The binder, a nanobody, covers a surface of the ribonuclease P protein component from Enterococcaceae where a helix rich in charged residues lies beside largely hydrophobic strands. Lysines and an arginine line the edges.

Target sequence: MKKAYRIKKEKEFQQIIENKQSFANRNFIVYVYESPENTHFRVGLSVGKKVGNAVTRNYVKRLIRTSLYDMKGMIQPNYNIVLIARPQVINLSLEEVKKNIVHVFKLANLMK

Starting nanobody: EVQLVESGGGLVQAGGSLRLSCVASGIIDDETILAWYRQPPGNERDWVATILFDMTFYADSVKGRFTVSRDNAKNTLYLQMNSLEPEDTATYYCWDIFGDIWGQGTLVTVSS

This is the structural model for those sequences.
């Protein structure tokens, strides 16, 4: 994912969280914040320490970024999103990661 | 329903340290989003720090000096405050974001 799609500032994460719109499945939690001026969605990824060591967390982040890149045209543009990987995600293949992101994004009304 | 009780506030000289505690009456877990806010005299509440899973986020004004943590076994949120400055003088509140439950607050006064 390009840098323009990334949420970097900690205050922006807090703003999304405080909006209190969350959706979850077994593998992911997503928090959403409507941003009408966006030309594309923005996303912050969070992978907690219980997922594993730094190597494992970076691998999981790469799987998620690959999945988001592959589906970026199918995602509503007017949202800022925090996507959190739950520890069970380490058991998933790339295809399963994609399926589970699509599922939680449908729950959150983020798919076109 | 969860109730939150802050403690550990008091009078401290600039450069000093304090540790605040926030005890929850109910069970908290890694998915419970807990935050510290503060209200300086005559001002609005300002965000200080948030904890979600093992992830922590800080306002720019406290980053590097304050550390948020929790002990889920004790249902307790902590704020370690180091290198205190007079501008840190405020009533400090803990907040269960999704439960929309605030504590009563604990007063911190930092003298020069």

Numbering is sequential along each chain and follows no antibody scheme. All structures and outcomes here are computed, not measured. Every substitution is in the binder, and each mutant is made from and compared with the running best.

## Mutant 1: Y58D, I97Y, D100E

Binder Y58 makes a backbone hydrogen bond to target E10. In CDR3, I97 packs against target K20 and hydrogen-bonds to it through the backbone, while D100 forms a salt bridge with it. The mutant ranks far lower. It has no reliable pose, so contacts cannot explain the drop.

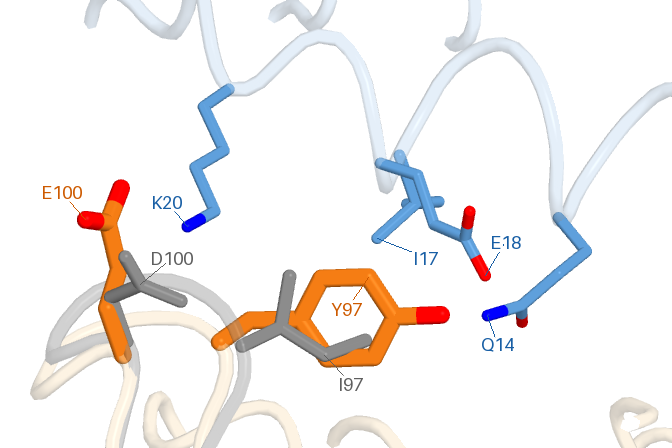
I97Y and D100E laid onto the earlier pose, with old side chains gray, new ones orange and target Q14, I17, E18 and K20 blue. Here and below, any dashes link polar atoms that lie close in one sampled model; some don't hold up in repeat predictions, and the text doesn't count them.

## Mutant 2: E31W, L52M, W95K

Binder E31 touches target I29 and pairs with target R86, L52 rests on target Y31 and I84, and W95 lies against target E18 and K20. Together the substitutions are predicted to be very harmful. The binder's placement becomes uncertain, and no single change can be blamed.

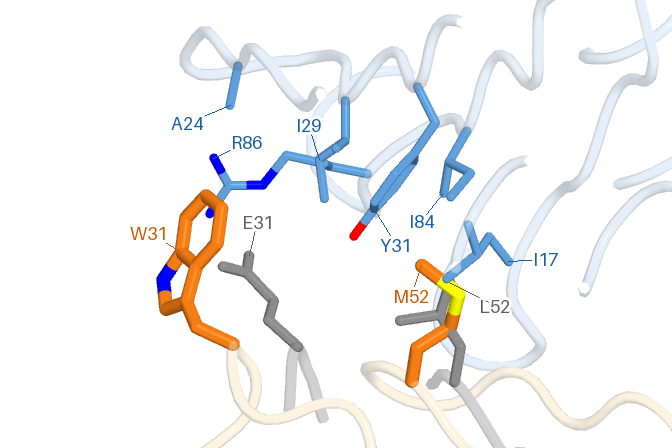
L52M and E31W near target I17, I29, Y31, I84 and R86.

## Mutant 3: F57L

F57, in CDR2, sits against E10 and F13 of the target helix. Leucine ranks higher, and this mutant becomes the running best. Both contacts persist, so the gain has no obvious source, though leucine's shape may fit the helix better than a ring does.

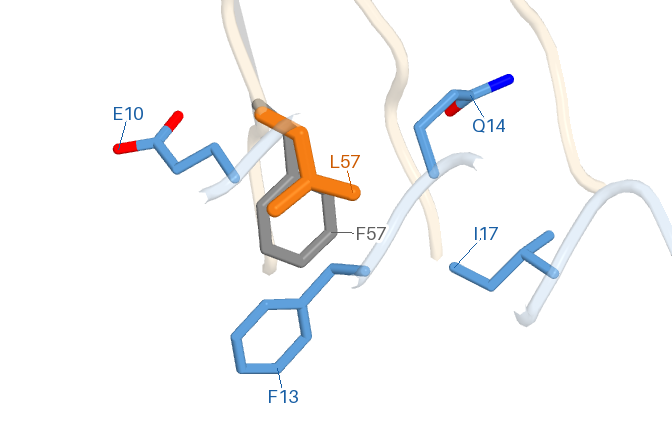
F57L beside target E10, F13, Q14 and I17.

## Mutant 4: D54N, L57H, Y58R

Binder D54 touches target G48 and K49, hydrogen-bonding to the latter's backbone. L57 meets target E10 and F13, and Y58 has its backbone bond to E10. The trio ranks far lower and yields no dependable pose. Shifting CDR2 toward positive charge near target lysines may contribute.

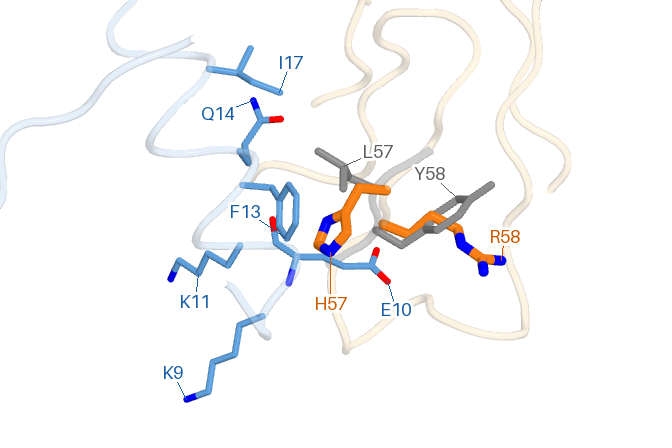
L57H and Y58R laid onto the earlier pose, near target K9, E10, K11 and F13.

## Mutant 5: F53D, L57F, F98E

Binder F53 covers target I29 and I84, L57 touches target E10 and F13, and F98 lies on target K20, S22 and Y31. This combination is predicted to be strongly harmful. No clear pose emerges, but an aspartate facing two isoleucines is a plausible liability.

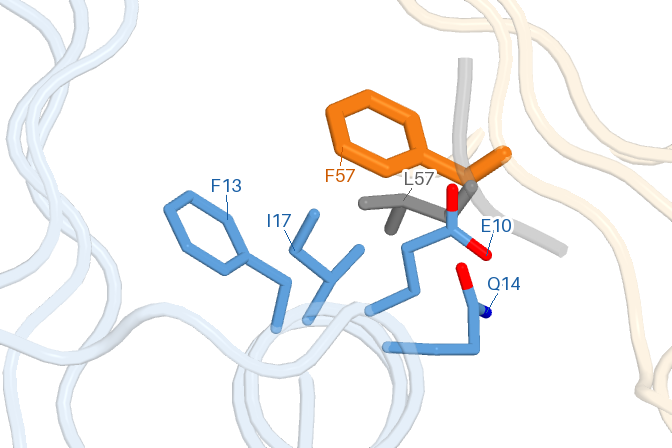
L57F with target E10, F13, Q14 and I17.

## Mutant 6: I33M

I33, in CDR1, contacts target I17 and Y31. Methionine ranks far lower. It keeps I17 but loses Y31, and despite some new contacts elsewhere, binder E31, L52 and D54 each lose packing. A short, branched hydrophobic side chain probably seats these loops better than a long, flexible one.

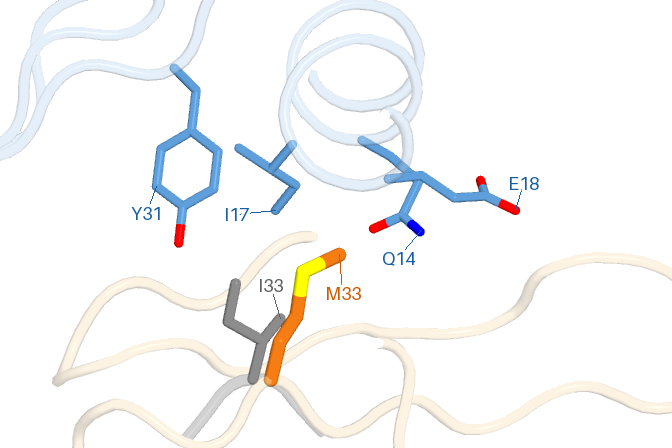
I33M among target Q14, I17, E18 and Y31.

## Mutant 7: L52P, L57V, F98Y

Binder L52 meets target Y31 and I84, L57 meets target E10 and F13, and F98 meets target K20, S22 and Y31. The result ranks far lower, without a trustworthy pose. Proline could distort the CDR2 backbone, although its effect is not isolated.

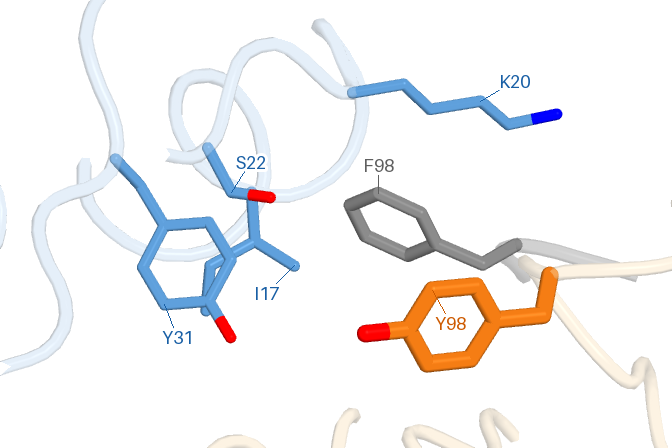
F98Y laid onto the earlier pose, beside target I17, K20, S22 and Y31.

## Mutant 8: F98T

The ring of F98, in CDR3, spans target K20, S22 and Y31. Its replacement is predicted to be harmless, and the running best stays. Threonine makes no lasting contact, while binder L52 picks up target I17. The ring seems dispensable despite its contacts.

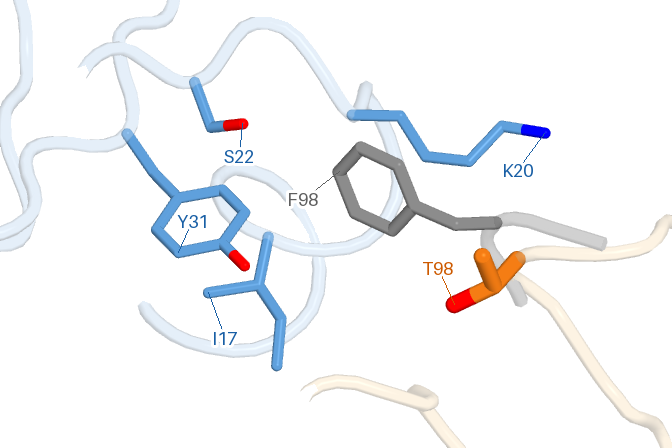
F98T near target I17, K20, S22 and Y31.

## Mutant 9: W95K

In the running best, W95 of CDR3 leans on target E18. The mutant ranks about the same and is not kept. Lysine forms no stable contact, even with that glutamate, and binder W47 and T50 lose some packing. The tryptophan apparently contributes little.

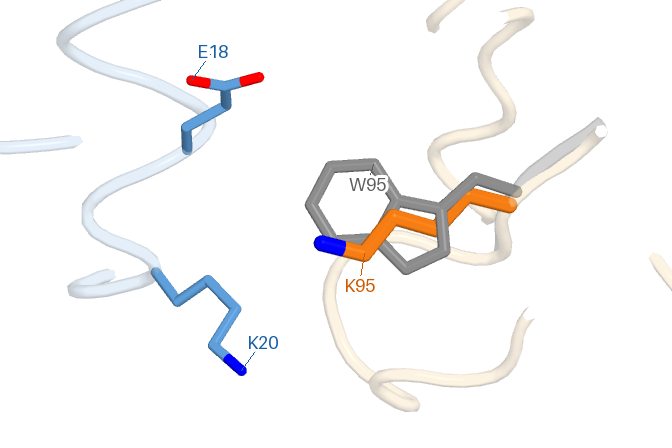
W95K with target E18 and K20.

## Mutant 10: D54E, W95K, F98T

Binder D54 engages target G48 and K49, W95 touches target E18, and F98 covers target K20, S22 and Y31. The set is predicted to be helpful, and all three substitutions join the running best.

E54 extends to target K50, hydrogen-bonding to the backbones of both K49 and K50. K95 has no steady partner, and T98 only grazes target K20. Binder L52 and M55 gain target I17, while E31 and I33 lose contacts. Glutamate's reach or the repacking may help, but neither is tested alone here.

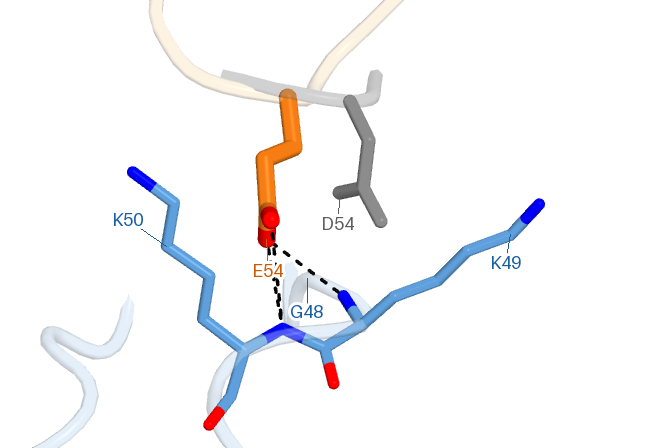
D54E beside target G48, K49 and K50.

## Mutant 11: M55Q, L57F, I97F

Binder M55 nestles against target F13, I17 and V82. L57 touches target E10, F13 and Q14, and I97 touches target E18 and K20. This mutant ranks far lower. The pose shifts: Q55 hydrogen-bonds to target S46, F57 loses Q14, and F97 trades K20 for I17. Losing methionine's hydrophobic packing is one possible cause.

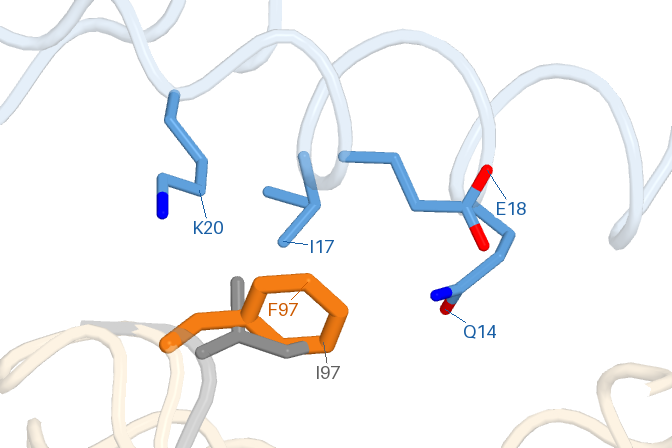
I97F near target Q14, I17, E18 and K20, with the old binder laid onto the new pose.

## Mutant 12: L57M

Binder L57 lies along target E10, F13 and Q14. Methionine here is predicted to be very harmful. It retains those contacts and adds target I17, while binder E54 loses its packing against target K50. The contacts do not account for so large a drop, which may reflect shape or flexibility.

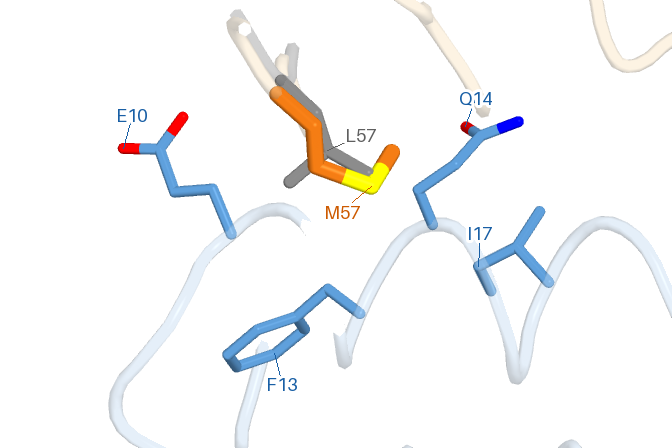
L57M against target E10, F13, Q14 and I17.

## Mutant 13: E54D

Binder E54 touches target G48, K49 and K50, bonding to both lysine backbones. The reversal ranks about level, so E54 stays. Aspartate keeps only the G48 packing and the K49 bond. The extra reach thus seems to matter little, and D54E alone is unlikely to explain mutant 10.

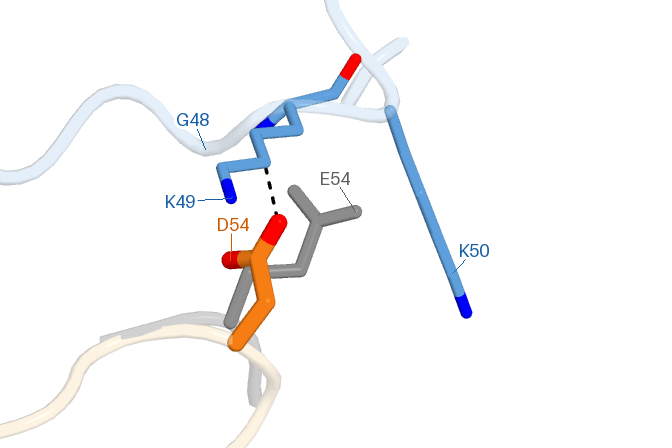
E54D with target G48, K49 and K50.

## Mutant 14: M55K

M55, in CDR2, occupies the patch formed by target F13, I17 and V82. Lysine ranks far lower. It holds only F13, and binder L52 comes away from target I17 and Y31. This nonpolar patch probably cannot compensate a charge for the water it would shed.

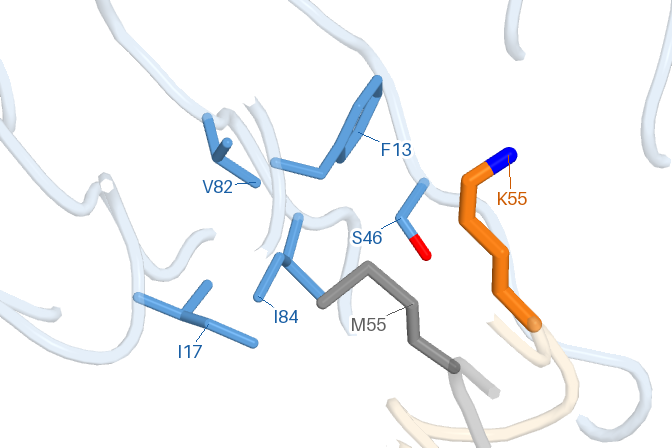
M55K among target F13, I17, S46, V82 and I84.

## Mutant 15: D29T, F53I

Binder D29, in CDR1, has no persistent target contact, and F53 rests on target I29. The pair ranks higher and is carried forward. T29 also stays clear, I53 settles on target I84, and binder E54 loses packing against target K49. A better fit of isoleucine on the strands is plausible, but so is an indirect effect of T29.

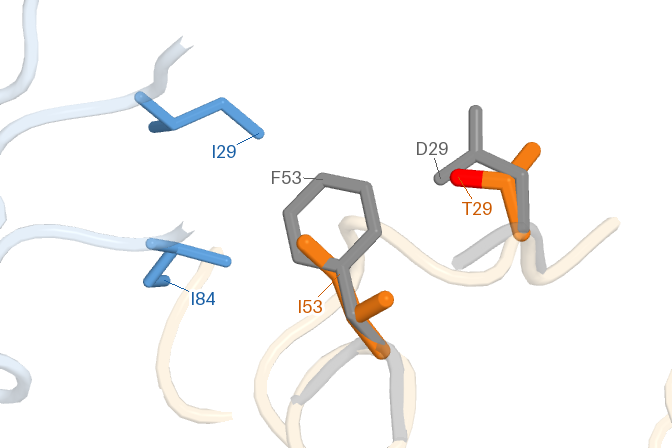
F53I and D29T, shown with target I29 and I84.

## Mutant 16: M55N

Binder M55 still contacts target F13, I17 and V82. The substitution is predicted to be severely harmful. Asparagine exchanges all three for a hydrogen bond to target S46, and binder E54 loses contacts with target G48 and K49. As with glutamine, a polar bond seems a poor replacement for hydrophobic packing.

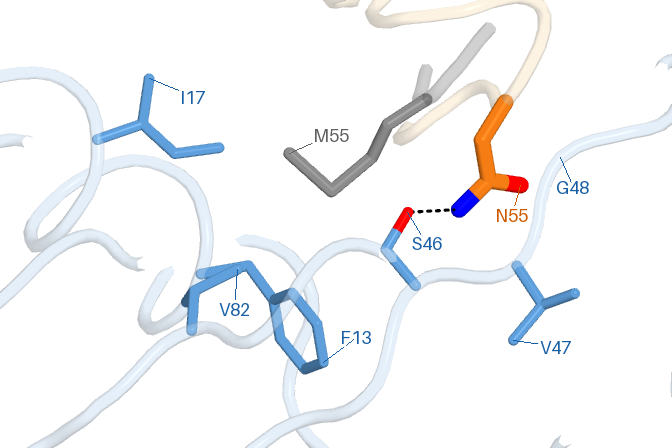
M55N near target F13, I17, S46, G48 and V82.

## Mutant 17: I33E, L52I

Binder I33 and L52 both press on target I17 and Y31. Changing them together ranks far lower. E33 touches and hydrogen-bonds to Y31, I52 keeps only I17, and binder M55 loses I17. A charge within this hydrophobic cluster is a likely cost, though L52I may share the blame.

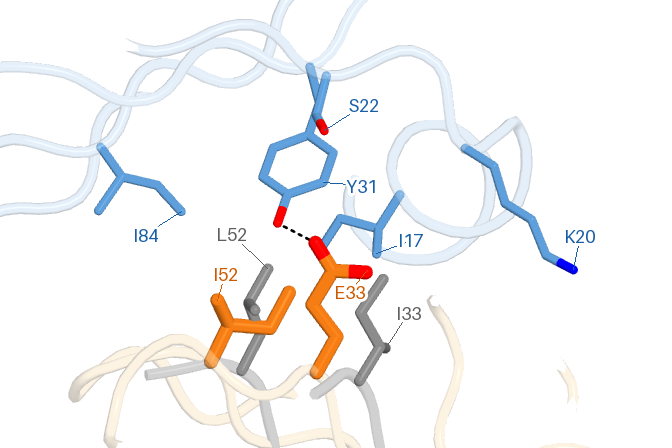
L52I and I33E beside target I17, K20, S22, Y31 and I84.

## What the predictions favor

The overall best is mutant 15, which ranks far higher than the start and has a confidently predicted interface. It carries D29T, F53I, D54E, F57L, W95K and F98T.

Final sequence: EVQLVESGGGLVQAGGSLRLSCVASGIITDETILAWYRQPPGNERDWVATILIEMTLYADSVKGRFTVSRDNAKNTLYLQMNSLEPEDTATYYCKDITGDIWGQGTLVTVSS

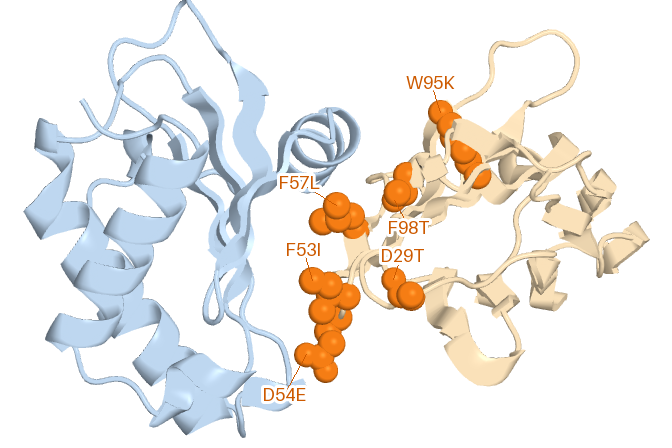
The final complex, with the target pale blue, the binder pale orange and side chains that differ from the start as orange spheres.

The predictions favor a hydrophobic center built mainly from CDR2. Binder M55 covers target F13, I17 and V82, L52 and CDR1's I33 share target I17 and Y31, I53 meets target I84, and L57 follows the helix. Shape matters as well as hydrophobicity: leucine outranks phenylalanine and methionine at 57, and isoleucine outranks methionine at 33.

Polar contacts surround this center. Binder D30, E31 and K63 form salt bridges with target K50, R86 and E10 respectively, T50 hydrogen-bonds to target Q14, and I97 holds target E18 and K20, though none of these is tested alone. Either acidic residue serves at binder position 54, and 95 and 98 need no aromatic ring.

The changes to avoid are polar or charged side chains at binder position 55, methionine at 33 or 57 and, less certainly, acids at 33 or 53. On this surface, the predictions favor keeping well-fitted hydrophobic packing over exchanging it for a hydrogen bond.